# Mutations in a minibinder against a class I SAM-dependent methyltransferase

The target was a class I SAM-dependent methyltransferase from Mycobacteriaceae, possibly a single domain of it.

Target sequence: MALEFGVGKGESTRIIAEHMPVIGFDSFTGLPEDWREGFPKGSFAHKPPAINNTRLVIGRYADTLPGFTFPECGLVHIDCDLYSSTATALEHLQLKPGTYVVFDEWHSYDGCEDHEMKAWREYADRTGINWCVVGHSHEAWAIRIT

Starting binder: QEIFRADDLEITVRRRGSVSDDDLEELLELIRFLLRIYERAPEEDRDEYARFMILQLIVSLYRLRPKNGGDIDIEIEVRRRR

Predicted starting complex, target first:
């Protein structure tokens, strides 16, 4: 089964869910404050997508991840907007040898930094976890725990 | 190493260790299939296909991994030119 951090409209979620059960984590919470007349706080909030083979855990990571009992999983997909969101998710995971982790870097393109992969490298250096690269593009990194 | 090209997309697969010939061939067949889809896709959809190419391939590697705990020891690089 798979874990996904950052679901949004569920494009990547549907790709994974065609092959295995998914637990997805996202807050789905639109604008944090008023933007302009006609667009108050909460505008563009979307209902969580309905995706077969998928369970959604709705809320901010600080609220949903402490105390969450993670099932055994072989695939983790990380599609967070922020370094801090990625770092928070990593601190709650128990990554076993043979697990694949895929980092979506599409939304990090502005500014040309791989924020999620930076969080990963720092986590791996701090914990001493062994890993290797198994895939790379401008849009994504994939690693395996060894 | 195997290199696959379709328009502005290039996929390189390097074998670094143990993988069965059948597993490797299954992965290479998938790459050819995904590249055919990419070539035929409307221009406005290609960014999304390229975005998820690594994810699609890694999901397939996960499903191909040996049940006895062995690893499929390959590396995939996807390059896109403009």
């Amino acid at each position: 089964m798979a874990l996904e951090f950052g679901v949004g409209k569920g494009e990547s979620t549907r790709i994974i869910a065609e092959h295995m059960p998914v637990i997805g984590f996202d807050s789905f919470t639109g604008l944090p404050e008023d933007w302009r007349e006609g667009f108050p706080k909460g505008s563009f909030a979307h209902k969580p997508p309905a995706i077969n083979n998928t369970r959604l855990v709705i809320g901010r990571y600080a609220d949903t991840l402490p105390g969450f009992t993670f099932p055994e999983c072989g695939l983790v997909h990380i599609d967070c907007d922020l370094y801090s969101s990625t770092a928070t998710a990593l601190e709650h995971l128990q990554l076993k040898p043979g697990t694949y982790v895929v980092f979506d870097e599409w939304h990090s393109y502005d500014g040309c930094e791989d924020h999620e992969m930076k969080a990963w490298r720092e986590y791996a250096d701090r914990t001493g976890i062994n890993w290797c690269v198994v895939g790379h593009s401008h849009e994504a990194w994939a690693i395996r725990i060894t | 190493q195997e290199i696959f090209r379709a328009d502005d997309l290039e996929i390189t697969v390097r074998r670094r260790g143990s993988v069965s010939d059948d597993d490797l061939e299954e992965l290479l067949e998938l790459i050819r299939f995904l590249l055919r889809i990419y070539e035929r896709a409307p221009e406005e959809d290609r960014d999304e296909y390229a975005r998820f190419m690594i994810l699609q391939l890694i999901v397939s590697l996960y499903r191909l991994r040996p049940k006895n705990g062995g690893d499929i020891d390959i590396e995939i690089e996807v390059r896109r030119r403009r």

All structures and effects were computed rather than measured, with each outcome resting on how a modelled interface was rated.

## F52A, D73S and I74L

The first mutant combined F to A at position 52, D to S at position 73 and I to L at position 74. Predicted affinity fell sharply. In the binder's second helix, F52 had rested against target E11, S12 and I15, whereas alanine only grazed I15. Loop residue 73 lost its salt bridge to target R144, and position 74 remained marginal. Either loss may have mattered, and the starting design remained the baseline.

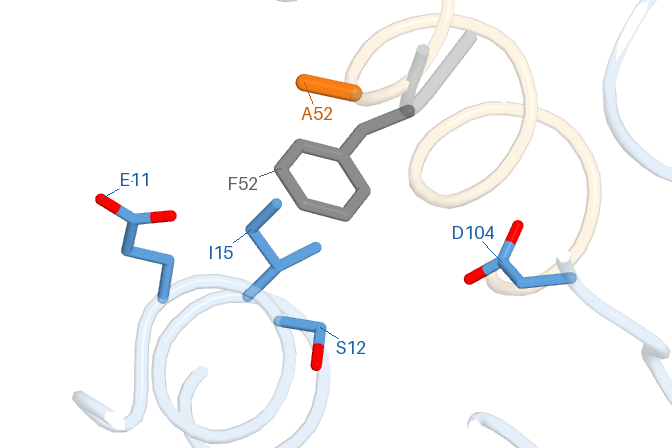
F to A at position 52 near target E11, S12, I15 and D104, with the old side chain gray, the new one orange and target residues blue. The close-ups each come from a single predicted structure, whose polar contacts are dashed; the text follows the consensus of the predictions, so the two can differ.

## I54L, Q56R and R63L

With I to L at position 54, Q to R at position 56 and R to L at position 63, computed binding went up. Binder L54 kept the contacts with target G135, H136 and A140 and added W141, perhaps because leucine's branching fitted this strand surface better. R56 still lay against target I15, and L63 against target H19, though without arginine's hydrogen bond to that residue's backbone. Binder L61 also gained contact with target Y100. No mutation could be credited individually, and all three entered the baseline.

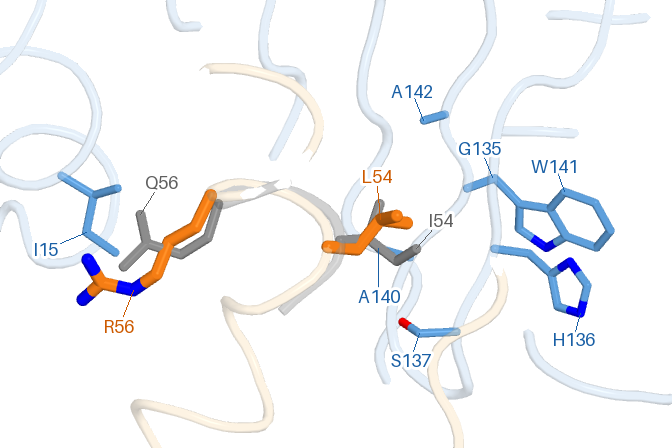
I to L at position 54 and Q to R at position 56, with target I15, G135, H136, A140 and W141.

## A50G, F52Y and E75N

A to G at position 50, F to Y at position 52 and E to N at position 75 made a poorer predicted binder. Y52 preserved the ring's packing and hydrogen-bonded to target E11, while the G50 backbone bonded to target S137. N75 stayed peripheral. Glycine's tendency to loosen helices, or a lost backbone bond from binder I72 to target R144, may have outweighed these gains.

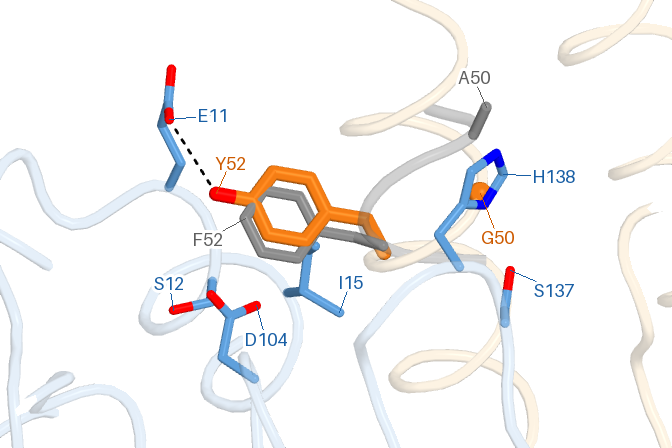
F to Y at position 52 and A to G at position 50, with target E11, S12, I15 and S137.

## L54F and L63F

The predicted effect of L to F at both positions 54 and 63 was negative. Each ring reached further, F54 to target S137 and A142, and F63 to target M20. However, binder L55 and I58 lost contact with target V102 and Y100, respectively, suggesting that the added bulk unseated neighbouring side chains.

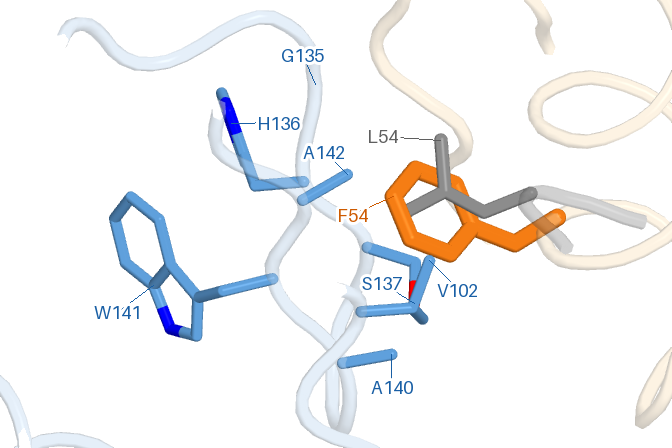
L to F at position 54, with target V102, S137, W141 and A142.

## L54H, I58K and Y62R

After L to H at position 54, I to K at position 58 and Y to R at position 62, computed binding went down steeply. The mutant could not be placed reliably, so its contacts were unknown. Binder I58 had lain against target Y100, V102 and A142, and Y62 against target M20, G74 and Y100. This largely nonpolar surface probably offered little compensation for burying charges.

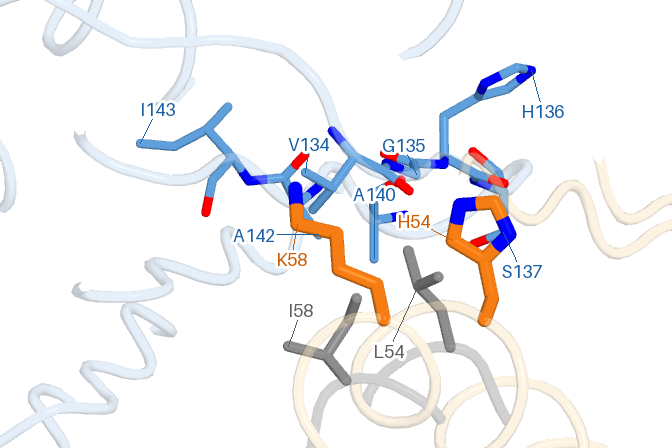
L to H at position 54 and I to K at position 58, overlaid on the baseline pose near target V134, H136, A140 and A142.

## L30K and D45E

L to K at position 30 and D to E at position 45 raised predicted affinity, and both joined the baseline. These sites, in the binder's first and second helices, had no persistent target contact before or after. Glutamate generally suits helices better than aspartate, but the contacts did not explain the gain.

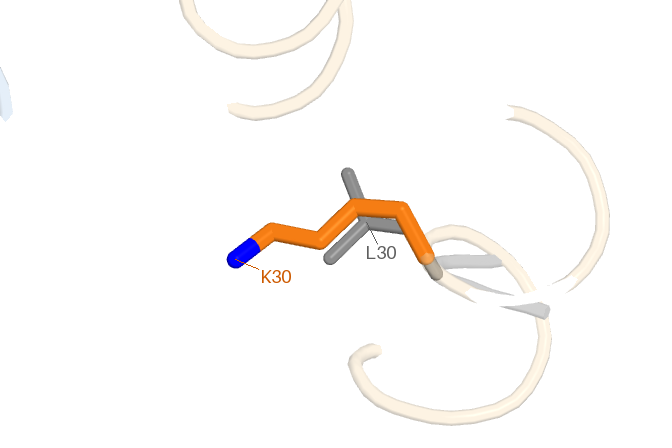
L to K at position 30, with no target residue near enough to draw.

## D22E, M53V and D71P

D to E at position 22, M to V at position 53 and D to P at position 71 left computed binding about level. The first two sites did not engage the target. Proline removed the loop's salt bridge from position 71 to target R144, which therefore appeared dispensable. The baseline was kept.

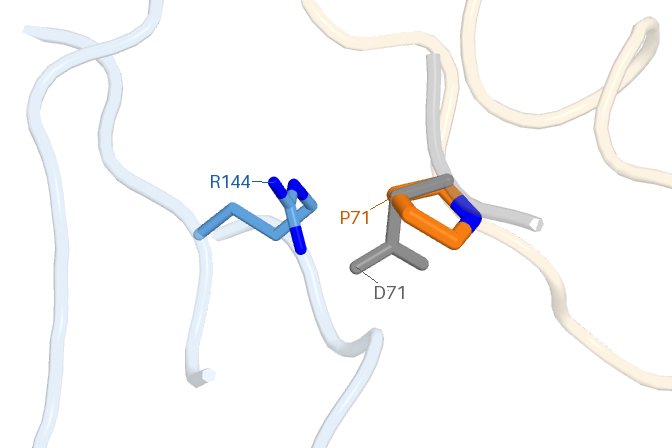
D to P at position 71 beside target R144.

## R65S and E75L

For R to S at position 65 with E to L at position 75, the predicted effect was neutral. Loop residue S65 formed a new hydrogen bond to target Y100, and binder L75 settled against target V133 and V134, which glutamate had only brushed. The added contacts brought no net benefit, and neither mutation was retained.

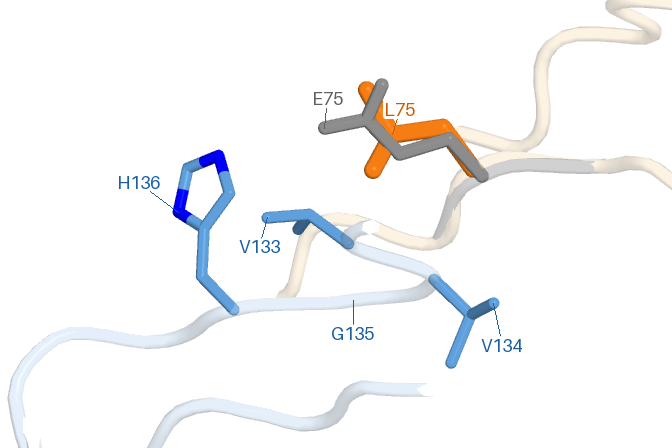
E to L at position 75, alongside target V133 through H136.

## L54W, I58L and I76E

A mutant carrying L to W at position 54, I to L at position 58 and I to E at position 76 was a much poorer predicted binder. W54 gained target S137 but lost W141 and A142, and L58 no longer reached target Y100. In the binder's third strand, E76 bonded to target S137 but lost the backbone hydrogen bond to V134. Disturbed helix packing and weaker strand pairing were both plausible causes.

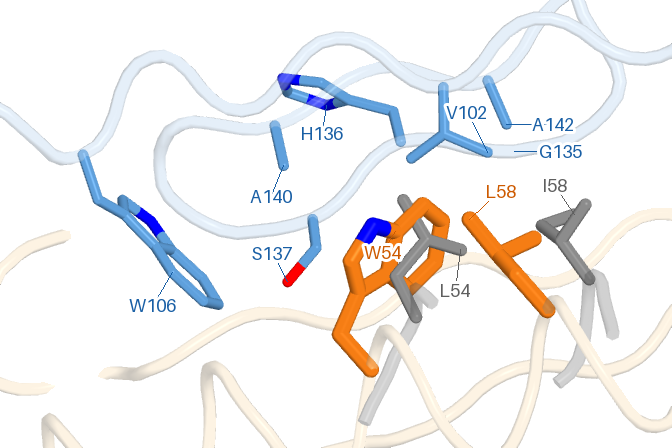
L to W at position 54 and I to L at position 58, with target V102, S137, A140 and A142.

## E48R and Y49F

E to R at position 48 and Y to F at position 49 scarcely moved predicted affinity and were not adopted. Arginine replaced a like-charge pairing with a salt bridge to target E11, while position 49 stayed out of contact. Water may have screened these charges enough to make the reversal unimportant.

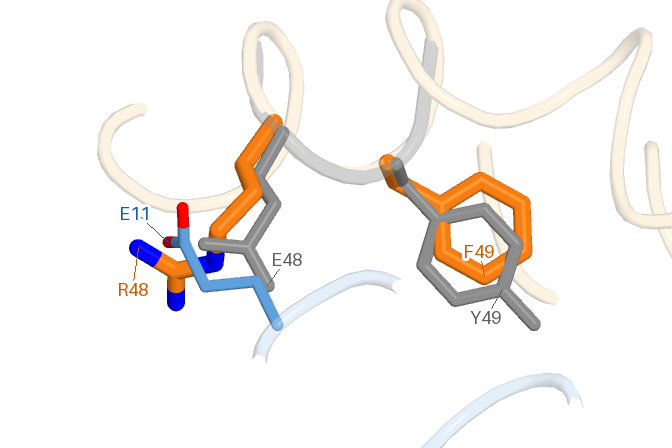
E to R at position 48 and Y to F at position 49, with target E11.

## D22E and L61M

With D to E at position 22 and L to M at position 61, computed binding was essentially unchanged, and the baseline stood. Methionine leaned on target Y100 as leucine had, consistent with either nonpolar side chain serving there. Position 22 again made no lasting contact.

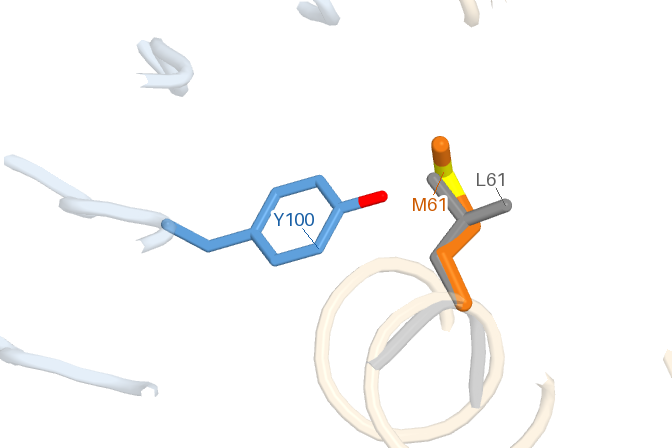
L to M at position 61 beside target Y100.

## V59I and D71P

Pairing V to I at position 59 with D to P at position 71 gave a comparable predicted binder, which was not carried forward. The larger I59 reached target I15 and I16 as well as H19, while P71 lost hold of target R144. Gain and loss could have cancelled, although the earlier proline mutant suggested that both were small.

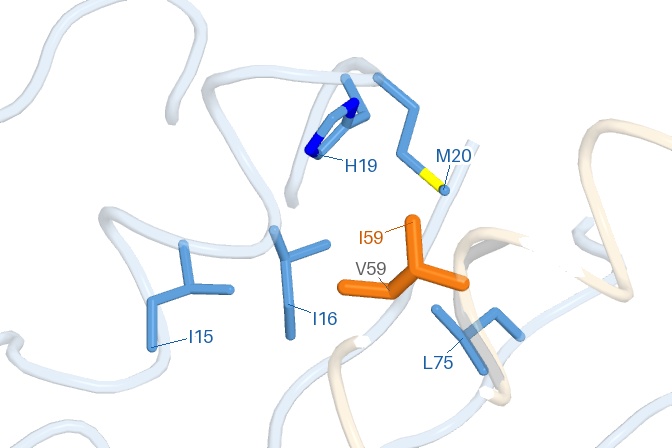
V to I at position 59, with target I15, I16 and H19.

## E39R and V59I

E to R at position 39 and V to I at position 59 had no appreciable predicted effect, leaving the baseline in place. Position 39, in the first helix, stayed clear of the target. I59 again added target I15 and I16, suggesting that valine already supplied enough packing.

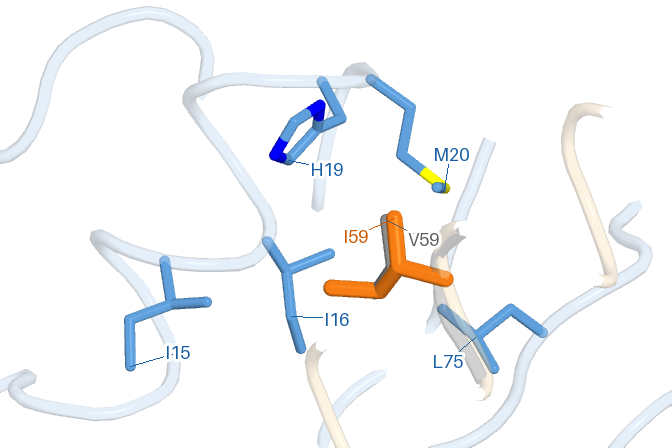
V to I at position 59 among target I15, I16, H19, M20 and L75.

## L63N, I76N and V78Q

On mutation of L to N at position 63, I to N at position 76 and V to Q at position 78, predicted affinity fell greatly. N63 only skimmed target H19, and Q78 lost valine's contacts with target H136 and S137. The strand apparently slipped by two residues: binder I74 took over the backbone bonds to target V134 and H136, while N76 paired with H136 and H138. Isoleucine and valine favor strands and may have maintained the original alignment.

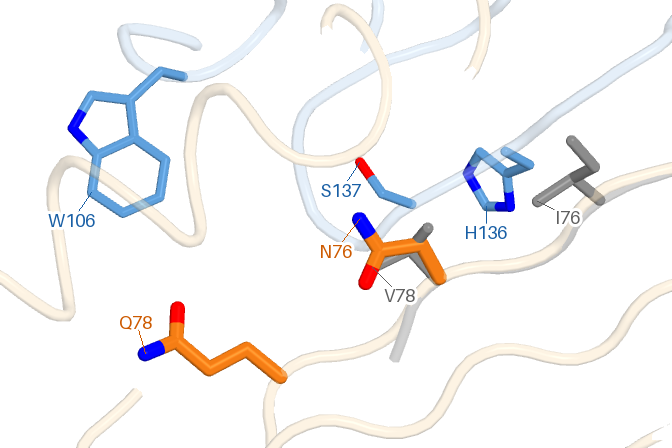
I to N at position 76 and V to Q at position 78 near target W106, H136 and S137, with the baseline overlaid on the new pose.

## L61K, E77Q and R82A

L to K at position 61, E to Q at position 77 and R to A at position 82 sent computed binding down. Lysine largely gave up leucine's packing with target Y100, and binder R51 lost target W106. Either might have contributed, since binder Q77 retained its contact with target H136 and position 82 had none to lose.

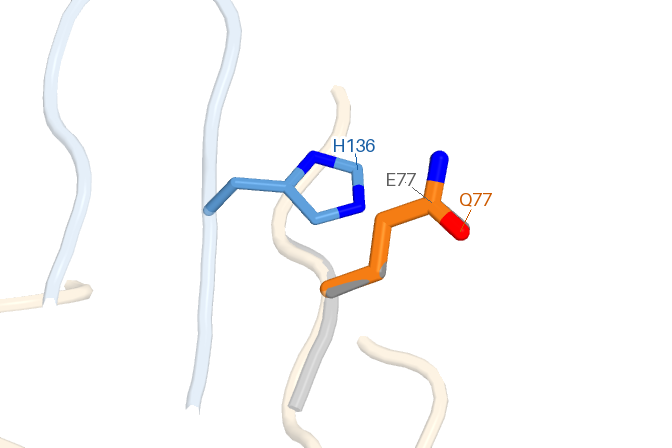
E to Q at position 77 beside target H136.

## F52H, I58D and V59Q

Together, F to H at position 52, I to D at position 58 and V to Q at position 59 had a strongly negative predicted effect. No dependable model of the complex emerged. The original side chains had covered target residues including I15, H19, Y100 and V102, so the polar replacements probably undermined the interface's hydrophobic core.

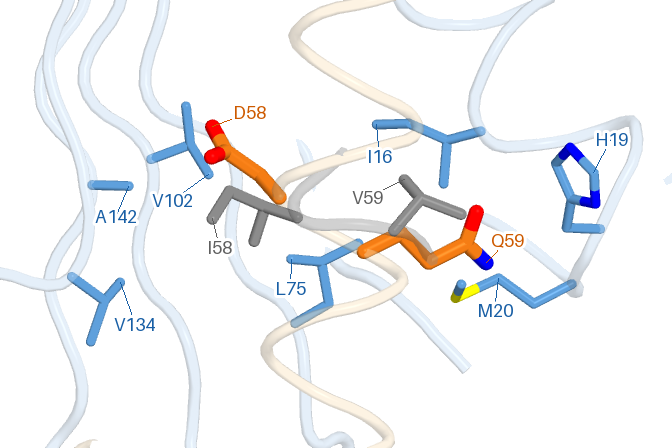
V to Q at position 59 and I to D at position 58, overlaid on the baseline pose near target I16, H19, V102 and A142.

## V59I and E75L

When V to I at position 59 accompanied E to L at position 75, predicted affinity held roughly steady. I59 spread from target H19 to I15, I16 and M20, and binder L75 covered target V133 and V134. Even combined, these broader nonpolar contacts did not displace the baseline.

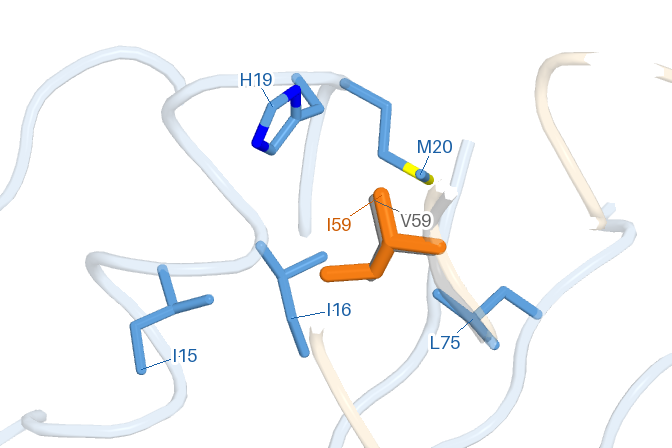
V to I at position 59, with target I15, I16, H19 and M20.

## L55Y, L63F and E77N

L to Y at position 55, L to F at position 63 and E to N at position 77 lowered predicted affinity. Binder L55 had nestled among target S12, I16, H77 and V102. Tyrosine hydrogen-bonded to target H77 and D104 but lost I16, and its neighbour L54 lost target W141. F63 added target M20, and N77 traded packing against target H136 for a bond to its backbone. The new hydrogen bonds may not have repaid the cost of accommodating larger rings.

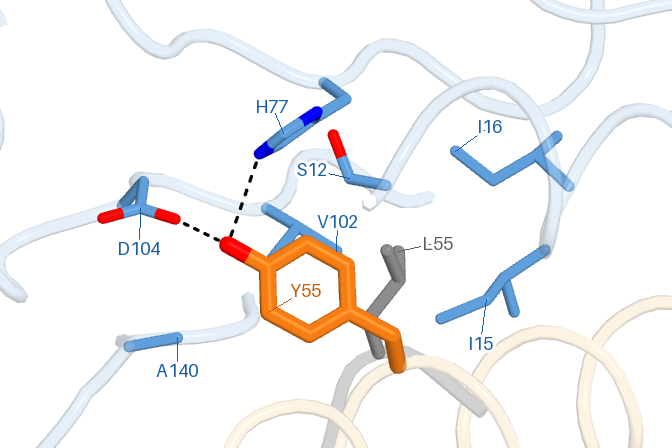
L to Y at position 55, with target S12, I16, H77, V102 and D104.

## The resulting design

The best predicted binder carried five mutations: L to K at position 30, D to E at position 45, I to L at position 54, Q to R at position 56 and R to L at position 63.

Final sequence: QEIFRADDLEITVRRRGSVSDDDLEELLEKIRFLLRIYERAPEEERDEYARFMLLRLIVSLYLLRPKNGGDIDIEIEVRRRR

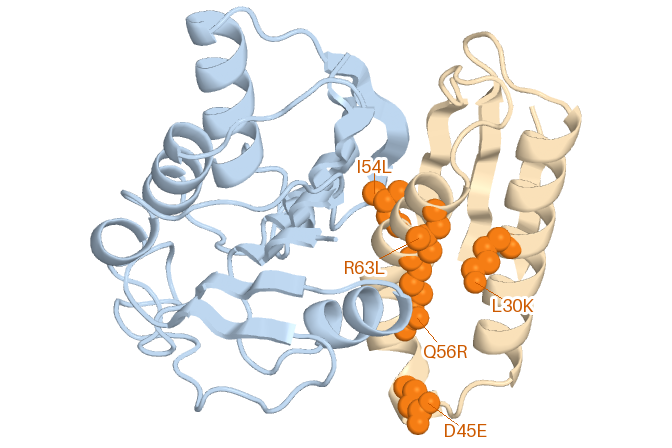
The final complex, with the target pale blue, the binder pale orange and side chains that differ from the start as orange spheres.

## What the predictions favored

The predictions favored a hydrophobic helix face with closely fitted side chains, although grouped mutations left individual preferences uncertain. That meant phenylalanine at binder position 52 against target I15, leucines at 54 and 55 against target A140 and V102, and isoleucine at 58 against target Y100, V102 and A142. Valine or isoleucine at 59, leucine or methionine at 61, tyrosine at 62 and leucine at 63 extended the face over target H19, M20 and Y100. Binder R51 supplied a salt bridge to target D104, while the strand-favoring I76 and V78 paired with the target backbone at V134 and H136.

Added contacts at binder positions 48, 59, 65 and 75 brought no evident benefit. The changes to avoid, judging by the poorer predicted binders, were removing the ring at 52, placing aromatic bulk at 54, 55 or 63, introducing polar or charged residues into the hydrophobic face, and putting polar side chains at 76 and 78.